How does a binder get a grip on a patch of aromatic rings with charged residues close by? Rings call for nonpolar surfaces of matching shape, while charges and exposed backbone need polar partners to replace the water they lose. That was the problem posed by this site on a DUF1801 domain-containing protein.

The target had this sequence: MTDPRVEEYLAGLADLDARVLPRVQEVRSIVAELAPEAVESFSYGLVGWKLRRKPLLYVGGFARHVGLYATPSGHEAFAAELSQYKQGKGSVQLPLDRDLPTDLVRRIVAFRVEQVAGG

The starting binder was a 125-residue nanobody: EVQLLESGGGLVQPGGSLRLSCAASGRTSIIAYMGWFRQAPGKGREFVATIALLDGSTYYGDSVKGRFTISRDNSKNTAYLQMNSLRAEDTAVYYCAAGRSPDSRSIRDGRDAYWGQGTQVTVSS

The two are predicted to dock like this:
């Protein structure tokens, strides 16, 4: 069951660089694979997921990057690999002019799933 | 789509304090940040402060840094601006803004933002 606000948001990504929508959809596909029980919703202008009622992560598309928000502790676990990217408080900017780091994204999602499920 | 209701403006003496509130309603899930701009008579709209709703990151205009503090309460869809050490040059109409894109340039320029009707702050002896 898909939140209609997510569908509306995705449709609006067509107004951005053509690379944005496919990358956001790739992140959504990774979450669906690794956390099939997570509930997808729309908050803070982003696509987000909760697993066992706890925040799992958020993703959004922007003019020149895809933003991934996996909490401070999630990003800390991958600090060395994320150091090449611009980061904020619990967030990372994945620029469009480089390939989406799919393997890194998958490992971050898997780590967050273990954190939420184990804690 | 999104409505913003400001409150807390008024008349205050130099050195005094005020706290502005801005409550968002409607399609609030689409807003990524809330903030404040101000416009003094005969001047353009000036960026005051903004807060990213997800992670609480804040940004301030140079003229208010150290004196003003922005905060939010996501459970109430509300942002607050605590204004301390007020000066005559802080006199302005203060507008709440809320936007869908947290791009730093859009935040500081107020592009694609929803706007409140404004609340008057007057600092006068």
């Amino acid at each position: 069951m898909t939140d209609p606000r997510v569908e509306e948001y995705l449709a609006g990504l067509a107004d951005l660089d053509a690379r944005v929508l496919p990358r956001v959809q790739e992140v959504r596909s990774i979450v669906a694979e690794l956390a099939p029980e997570a509930v997808e919703s729309f908050s803070y202008g982003l696509v987000g997921w909760k697993l066992r009622r706890k925040p799992l992560l958020y993703v959004g598309g922007f003019a020149r990057h895809v933003g991934l928000y996996a909490t401070p502790s999630g990003h800390e676990a991958f600090a060395a690999e994320l150091s090449q990217y611009k980061q904020g408080k619990g967030s990372v900017q994945l620029p469009l002019d480089r390939d989406l780091p799919t393997d890194l994204v998958r490992r971050i999602v898997a780590f967050r799933v273990e954190q939420v499920a184990g804690g | 789509e999104v409505q913003l209701l400001e409150s807390g403006g008024g008349l205050v003496q130099p050195g005094g304090s005020l706290r502005l509130s801005c409550a968002a309603s409607g399609r609030t899930s689409i807003i990524a940040y809330m903030g404040w701009f101000r416009q003094a008579p005969g001047k353009g709209r000036e960026f005051v402060a903004t807060i990213a709703l997800l992670d609480g990151s804040t940004y301030y205009g140079d003229s208010v840094k150290g004196r003003f503090t922005i905060s939010r309460d996501n459970s109430k869809n509300t942002a607050y601006l605590q204004m301390n050490s007020l000066r005559a040059e802080d006199t302005a109409v203060y507008y709440c803004a809320a936007g869908r894109s947290p791009d730093s340039r859009s935040i500081r320029d107020g592009r694609d933002a929803y706007w409140g009707q404004g609340t008057q702050v007057t600092v006068s002896s």

Residues are numbered sequentially along each chain, without an antibody scheme. No experiment stands behind these structures or binding outcomes; all are predictions.

In the starting model, the binder's CDR1 loop made a salt bridge from Arg27 to the target's Glu8. Its Ser29 and Ile30 lay against target Phe42, and the Ser29 backbone hydrogen-bonded to that of target Tyr44 and Gly45. In CDR2, Leu53 met target Tyr44, Leu54 met target Tyr44, Tyr58 and Tyr69, and Asp55 rested on target Lys89. Framework Asn74 hydrogen-bonded to target Tyr44, and Pro102 in CDR3 sat against target Phe62. This design was the first lead, and each variant was made from, and compared with, the current lead.

## Variant 1

With Arg27→Asn + Ser29→Gln + Ile31→Ser in CDR1, interaction with the target was predicted to be strongly disfavoured. No reliable pose emerged, so the new contacts were unknown. Neutral asparagine could not have kept the salt bridge to target Glu8, a plausible cost, though any of the three mutations might have contributed.

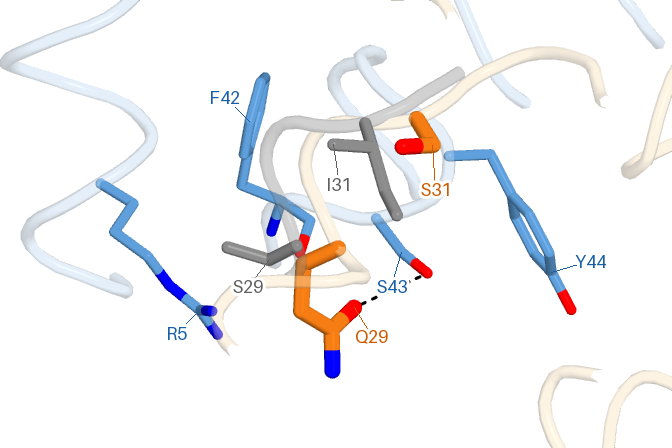
Ser29→Gln and Ile31→Ser, with old side chains in gray, new ones in orange, and target Arg5, Phe42, Ser43 and Tyr44 in blue. Each close-up shows one of several predicted models, with close polar atoms joined by dashes; the text goes by what most predictions agree on, which may be fewer bonds.

## Variant 2

For Ile31→Trp + Leu53→Tyr, the model reported severely impaired binding and could not place the binder with confidence. Ile31 in CDR1 had grazed target Tyr44 and Gly45, while Leu53 in CDR2 had leaned on that same tyrosine. Two bulky rings may have overcrowded this target loop.

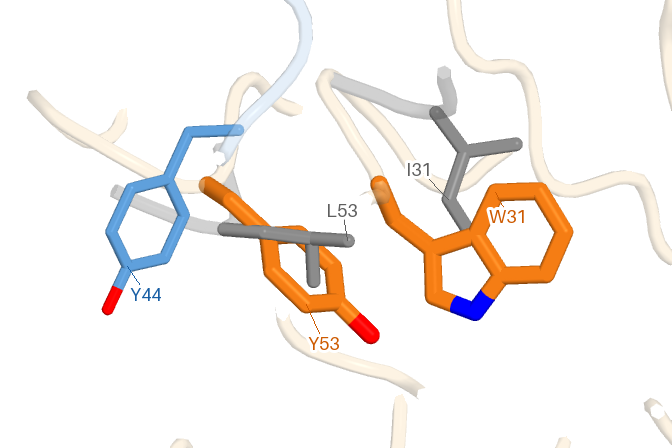
Ile31→Trp and Leu53→Tyr beside target Tyr44.

## Variant 3

Ser29→Asp + Ile30→Val seemed to enhance predicted affinity, and this variant became the current lead. Both CDR1 positions stayed against target Phe42, and the backbone hydrogen bonds to target Tyr44 and Gly45 persisted, so the contacts did not explain the gain. Aspartate might have suited the positive charge of nearby target Arg5, but neither mutation was tested alone.

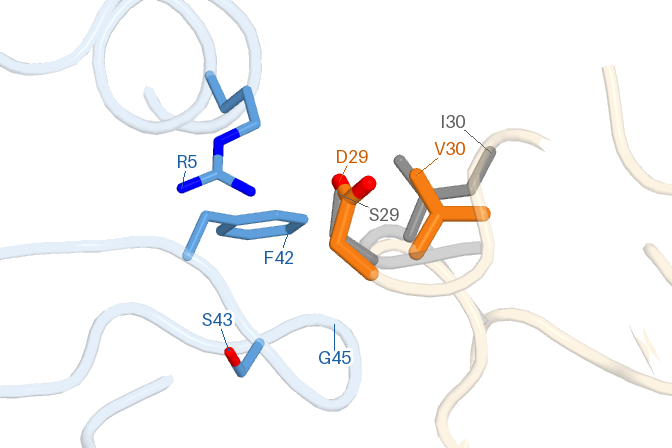
Ser29→Asp and Ile30→Val with target Arg5, Phe42, Ser43 and Gly45.

## Variant 4

When Arg27→Asn + Gly56→Asp was introduced into the current lead, computed binding declined sharply. The salt bridge to target Glu8 vanished, leaving Asn27 just brushing target Arg5, while position 56 in CDR2 still only skimmed target Lys89.

Elsewhere, binder Asp29 lost its packing with target Phe42 and its backbone bond to Gly45, and binder Asn74 lost its hydrogen bond to target Tyr44. A new hydrogen bond from binder Asp55 to target Ser91 did not compensate. The salt bridge may have held CDR1 in position, although Asp56 could also have disturbed the fit.

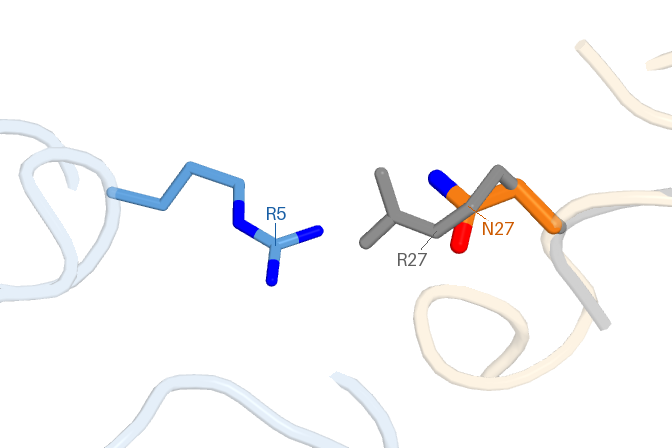
Arg27→Asn near target Arg5, with the old binder laid onto the new pose.

## Variant 5

The short version for Asp55→Thr was likely no change in binding. This CDR2 position kept its contact with target Lys89 and added one with Tyr69. Perhaps the extra packing offset the loss of a negative charge near lysine. The current lead stayed as it was.

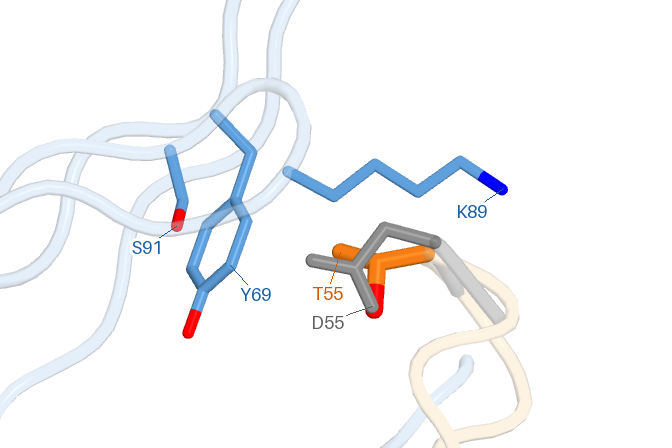
Asp55→Thr among target Tyr69, Lys89 and Ser91.

## Variant 6

Compared with the current lead, Asp29→Thr + Ala32→Pro + Ser57→Leu produced far looser predicted binding, with no dependable pose. Binder Asp29 had engaged target Phe42, Tyr44 and Gly45, whereas Ala32 and Ser57 had only grazed target Tyr44 and Lys89, respectively. Proline restricts the backbone and might have distorted CDR1, but its effect could not be separated from the others.

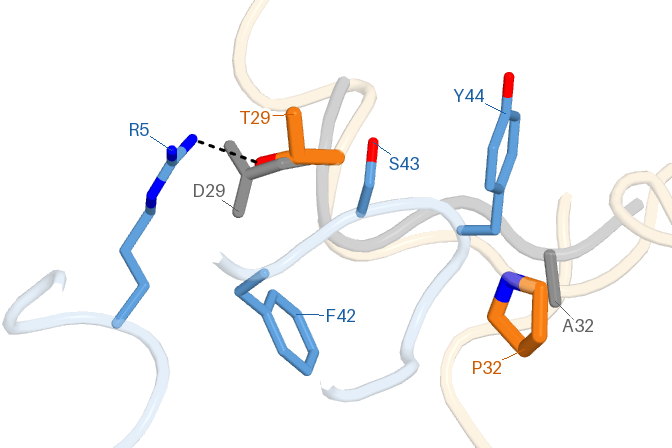
Asp29→Thr and Ala32→Pro with target Arg5, Phe42, Ser43 and Tyr44.

## Variant 7

Under the Ser57→Thr variant, interaction with the target was expected to be essentially unaffected. Either residue made only glancing contact from CDR2 to target Lys89, so the added methyl group probably had little to do. The mutation was not kept.

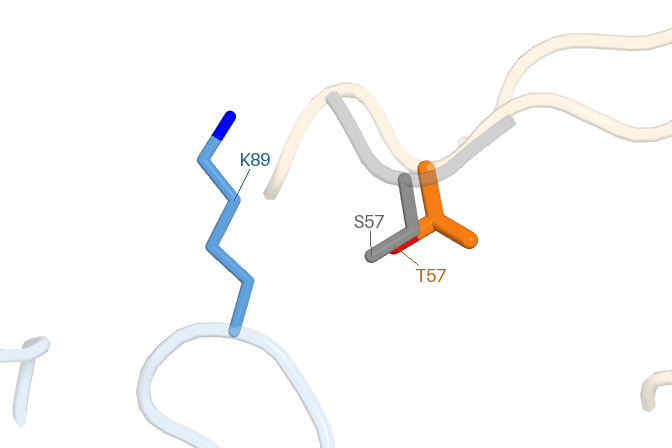
Ser57→Thr near target Lys89.

## Variant 8

The model's answer for Ile31→Val + Ala52→Val + Asp55→Thr was improved binding, and all three were carried forward. Val31 in CDR1 remained at the fringe of target Tyr44 and Gly45, and position 52 in CDR2 had no lasting target contact before or after. Thr55 again reached target Tyr69 as well as Lys89.

Because Asp55→Thr alone had been neutral, the gain presumably needed one or both valines, perhaps to shape the loops, with or without help from threonine.

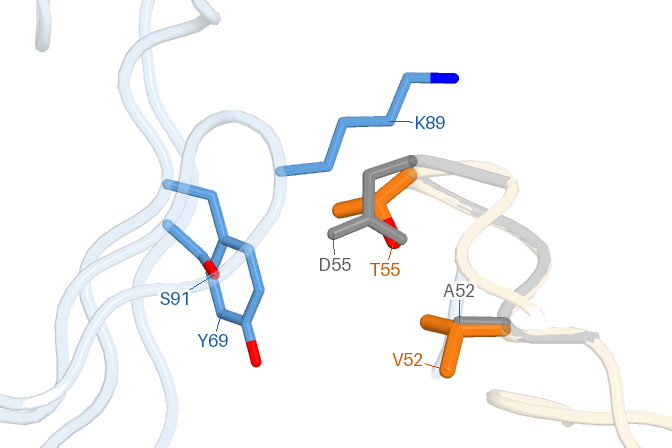
Asp55→Thr and Ala52→Val with target Tyr69, Lys89 and Ser91.

## Variant 9

Asp29→Phe appeared to diminish modelled affinity. The CDR1 residue kept its backbone bonds and its contact with target Phe42, and added packing against target Arg5. However, binder Val30 lost its hold on Phe42. The large ring may have displaced its neighbour, or the negative charge may have been missed.

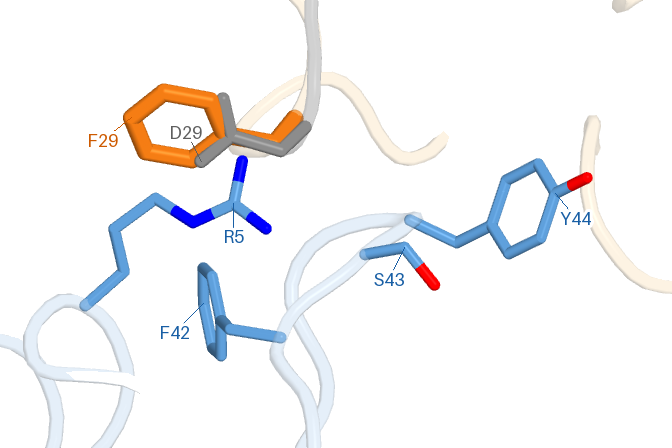
Asp29→Phe with target Arg5, Phe42, Ser43 and Tyr44.

## Variant 10

When Ile107→Val entered the current lead, predicted binding improved, and the mutation was kept. Neither residue at this CDR3 position touched the target consistently, so direct contacts offered no explanation. A smaller side chain might have let the loop settle differently.

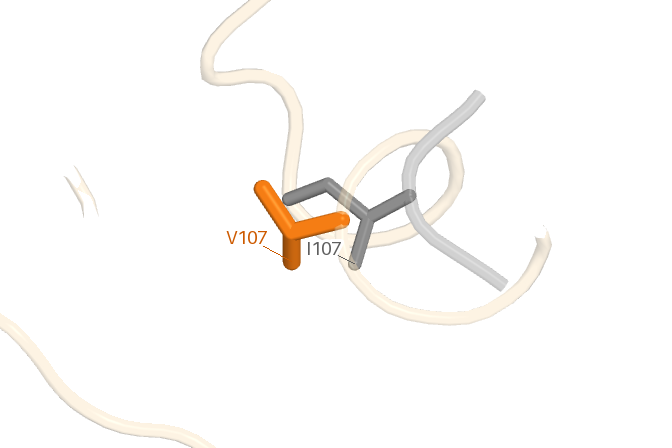
Ile107→Val, with no target residue close enough to be drawn.

## Variant 11

In brief, Val30→Ser + Asp109→Thr likely made no difference to binding, and the current lead stood. In CDR1, valine's packing against target Phe42 gave way to serine's faint contact with Phe42 and Gly45. Binder Asp29 gained contact with target Arg5, possibly compensating. Position 109 in CDR3 had no stable target partner in either form.

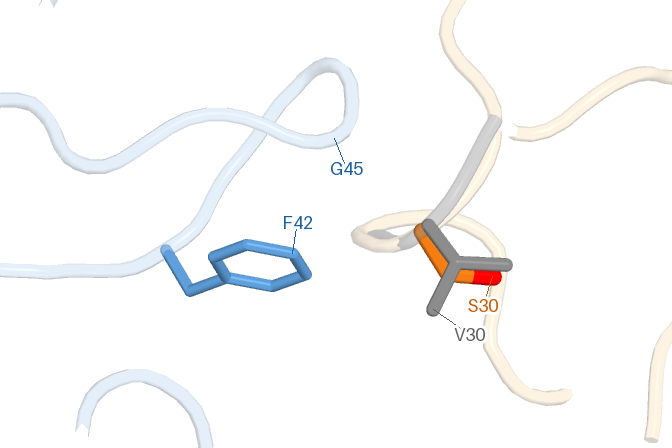
Val30→Ser beside target Phe42 and Gly45.

## Variant 12

Set against the current lead, Leu53→Ile + Leu54→Phe + Thr55→Ser gave much looser computed binding, and no trustworthy pose. In the lead, these CDR2 residues together covered target Tyr44, Tyr58 and Tyr69, and Thr55 made a backbone hydrogen bond with target Lys89. Each mutation preserved broad chemical character, which suggested that shape mattered here, though no single culprit could be identified.

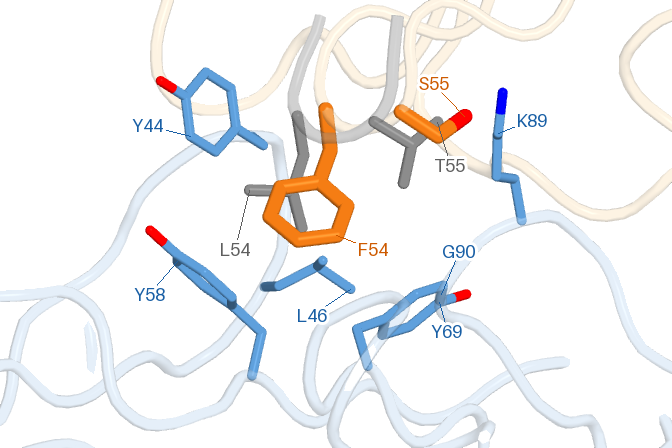
Leu54→Phe and Thr55→Ser with target Tyr44, Leu46, Tyr58, Tyr69 and Lys89.

## Variant 13

With Leu53→Pro, the interaction was predicted to be disfavoured. Proline in CDR2 still lay against target Tyr44, but the binder's framework Asn74 lost both its hydrogen bond and its packing with that tyrosine. Leucine may therefore have supported the arrangement around Tyr44 as well as touching it.

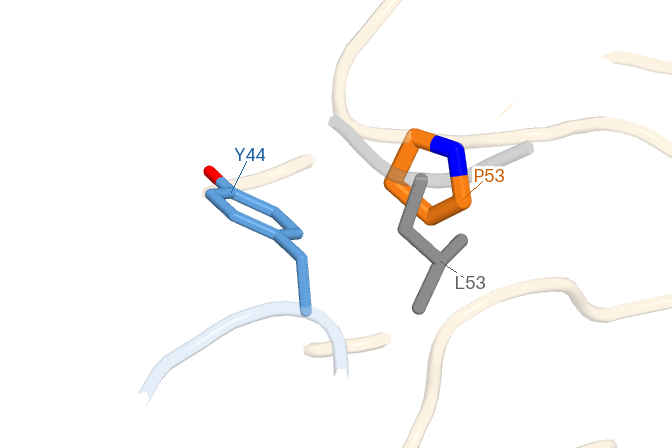
Leu53→Pro beside target Tyr44.

## Variant 14

For Val30→Ser + Tyr33→Gly, both in CDR1, the model returned greatly impaired binding. Position 30 again slipped from packing against target Phe42 to grazing Phe42 and Gly45, while position 33 had no persistent target contact either way. Since Ser30 had been tolerated in variant 11, suspicion fell on Tyr33→Gly. Replacing a large ring with flexible glycine could have removed the loop's internal support.

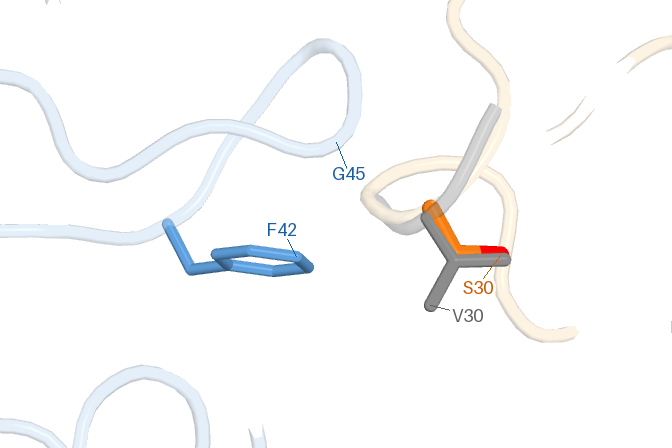
Val30→Ser with target Phe42 and Gly45.

## Variant 15

Val30→Ser + Ser106→Thr + Arg108→Lys seemed to leave predicted affinity intact, and was not adopted. Ser30 once more made only light contact with target Phe42 and Gly45, and the two conservative CDR3 mutations neither made nor broke a steady contact. This strengthened the inference that losing binder Tyr33 had hurt the previous variant.

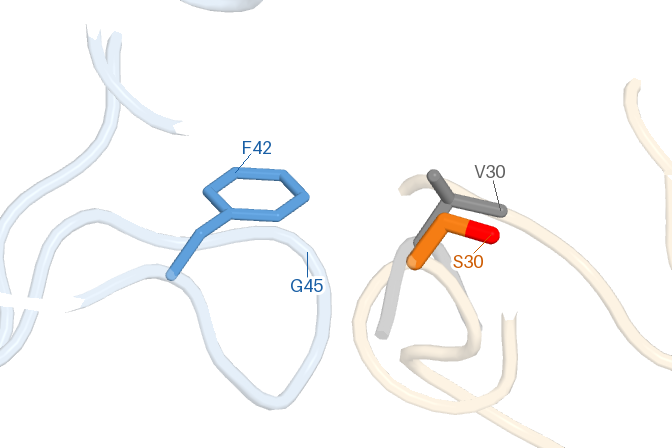
Val30→Ser near target Phe42 and Gly45.

## Variant 16

When Ser57→Thr + Gly99→Ala was put into the current lead, modelled binding declined. The contacts gave no reason: binder position 57 still skimmed target Lys89, and position 99 in CDR3 still lacked a regular target partner. Ser57→Thr had been neutral in an earlier lead, making Gly99→Ala the likelier cause, perhaps because the loop needed a backbone shape accessible to glycine.

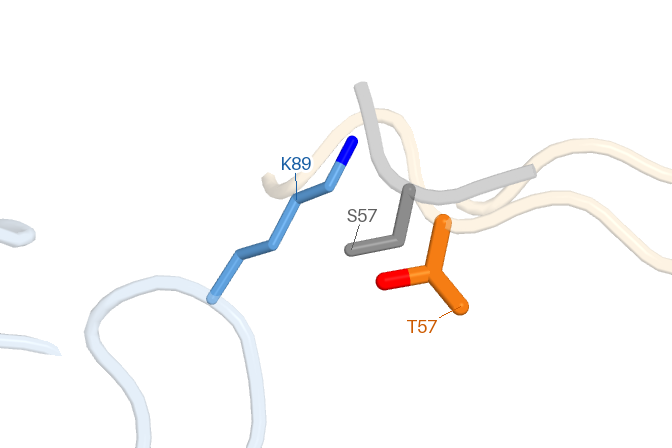
Ser57→Thr beside target Lys89.

## Variant 17

The short version for Asp29→Ser + Thr55→Glu + Gly99→Ala was likely worse binding. Ser29 preserved aspartate's CDR1 contacts. Glu55 in CDR2 lay against target Tyr69, Gly88 and Lys89 and hydrogen-bonded to Ser91, but the backbone bond with Lys89 was gone. Ala99 again had no steady hold on the target. It was a suspect shared with variant 16, although either accompanying mutation could have contributed.

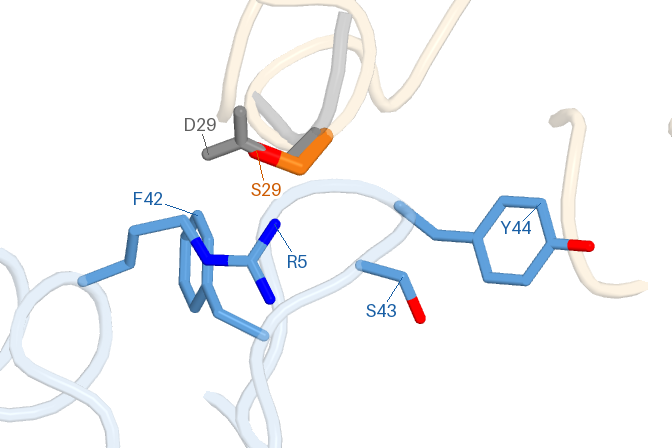
Asp29→Ser with target Arg5, Phe42, Ser43 and Tyr44.

## What the predictions favoured

The best design was variant 10, carrying Ser29→Asp + Ile30→Val + Ile31→Val + Ala52→Val + Asp55→Thr + Ile107→Val. Its predicted binding was far better than that of the starting nanobody, and its interface was modelled with confidence.

Its sequence was: EVQLLESGGGLVQPGGSLRLSCAASGRTDVVAYMGWFRQAPGKGREFVATIVLLTGSTYYGDSVKGRFTISRDNSKNTAYLQMNSLRAEDTAVYYCAAGRSPDSRSVRDGRDAYWGQGTQVTVSS

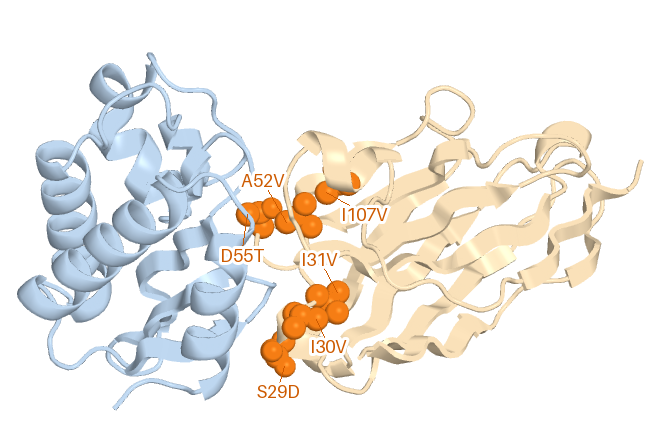
The final complex, with the target in pale blue, the binder in pale orange, and side chains that differ from the start as orange spheres.

In CDR1, the predictions favoured a positively charged Arg27 opposite target Glu8, and Asp29 against target Phe42 with its backbone bonded to Tyr44 and Gly45. Binder Val30 also met Phe42, though serine could be tolerated there.

In CDR2, they favoured aliphatic Leu53 and Leu54 against the target's tyrosines, with a compact Thr55 reaching target Tyr69 and Lys89. The binder's polar Asn74 hydrogen-bonded to and rested against target Tyr44, while Pro102 and Asp103 in CDR3 covered target Phe62. Away from the main contacts, valine was favoured at binder position 107, and at 31 and 52 as part of a combination.

The binder mutations to avoid, on single-mutation evidence, were phenylalanine at 29 and proline at 53. Combined mutations argued less directly against removing Arg27, Tyr33 or Gly99, putting proline at 32 or large rings at 31 and 53, and reshaping 53 through 55 together. Overall, the predictions favoured keeping the salt bridge, the backbone pairing and the leucine contacts, with modest side-chain changes around them.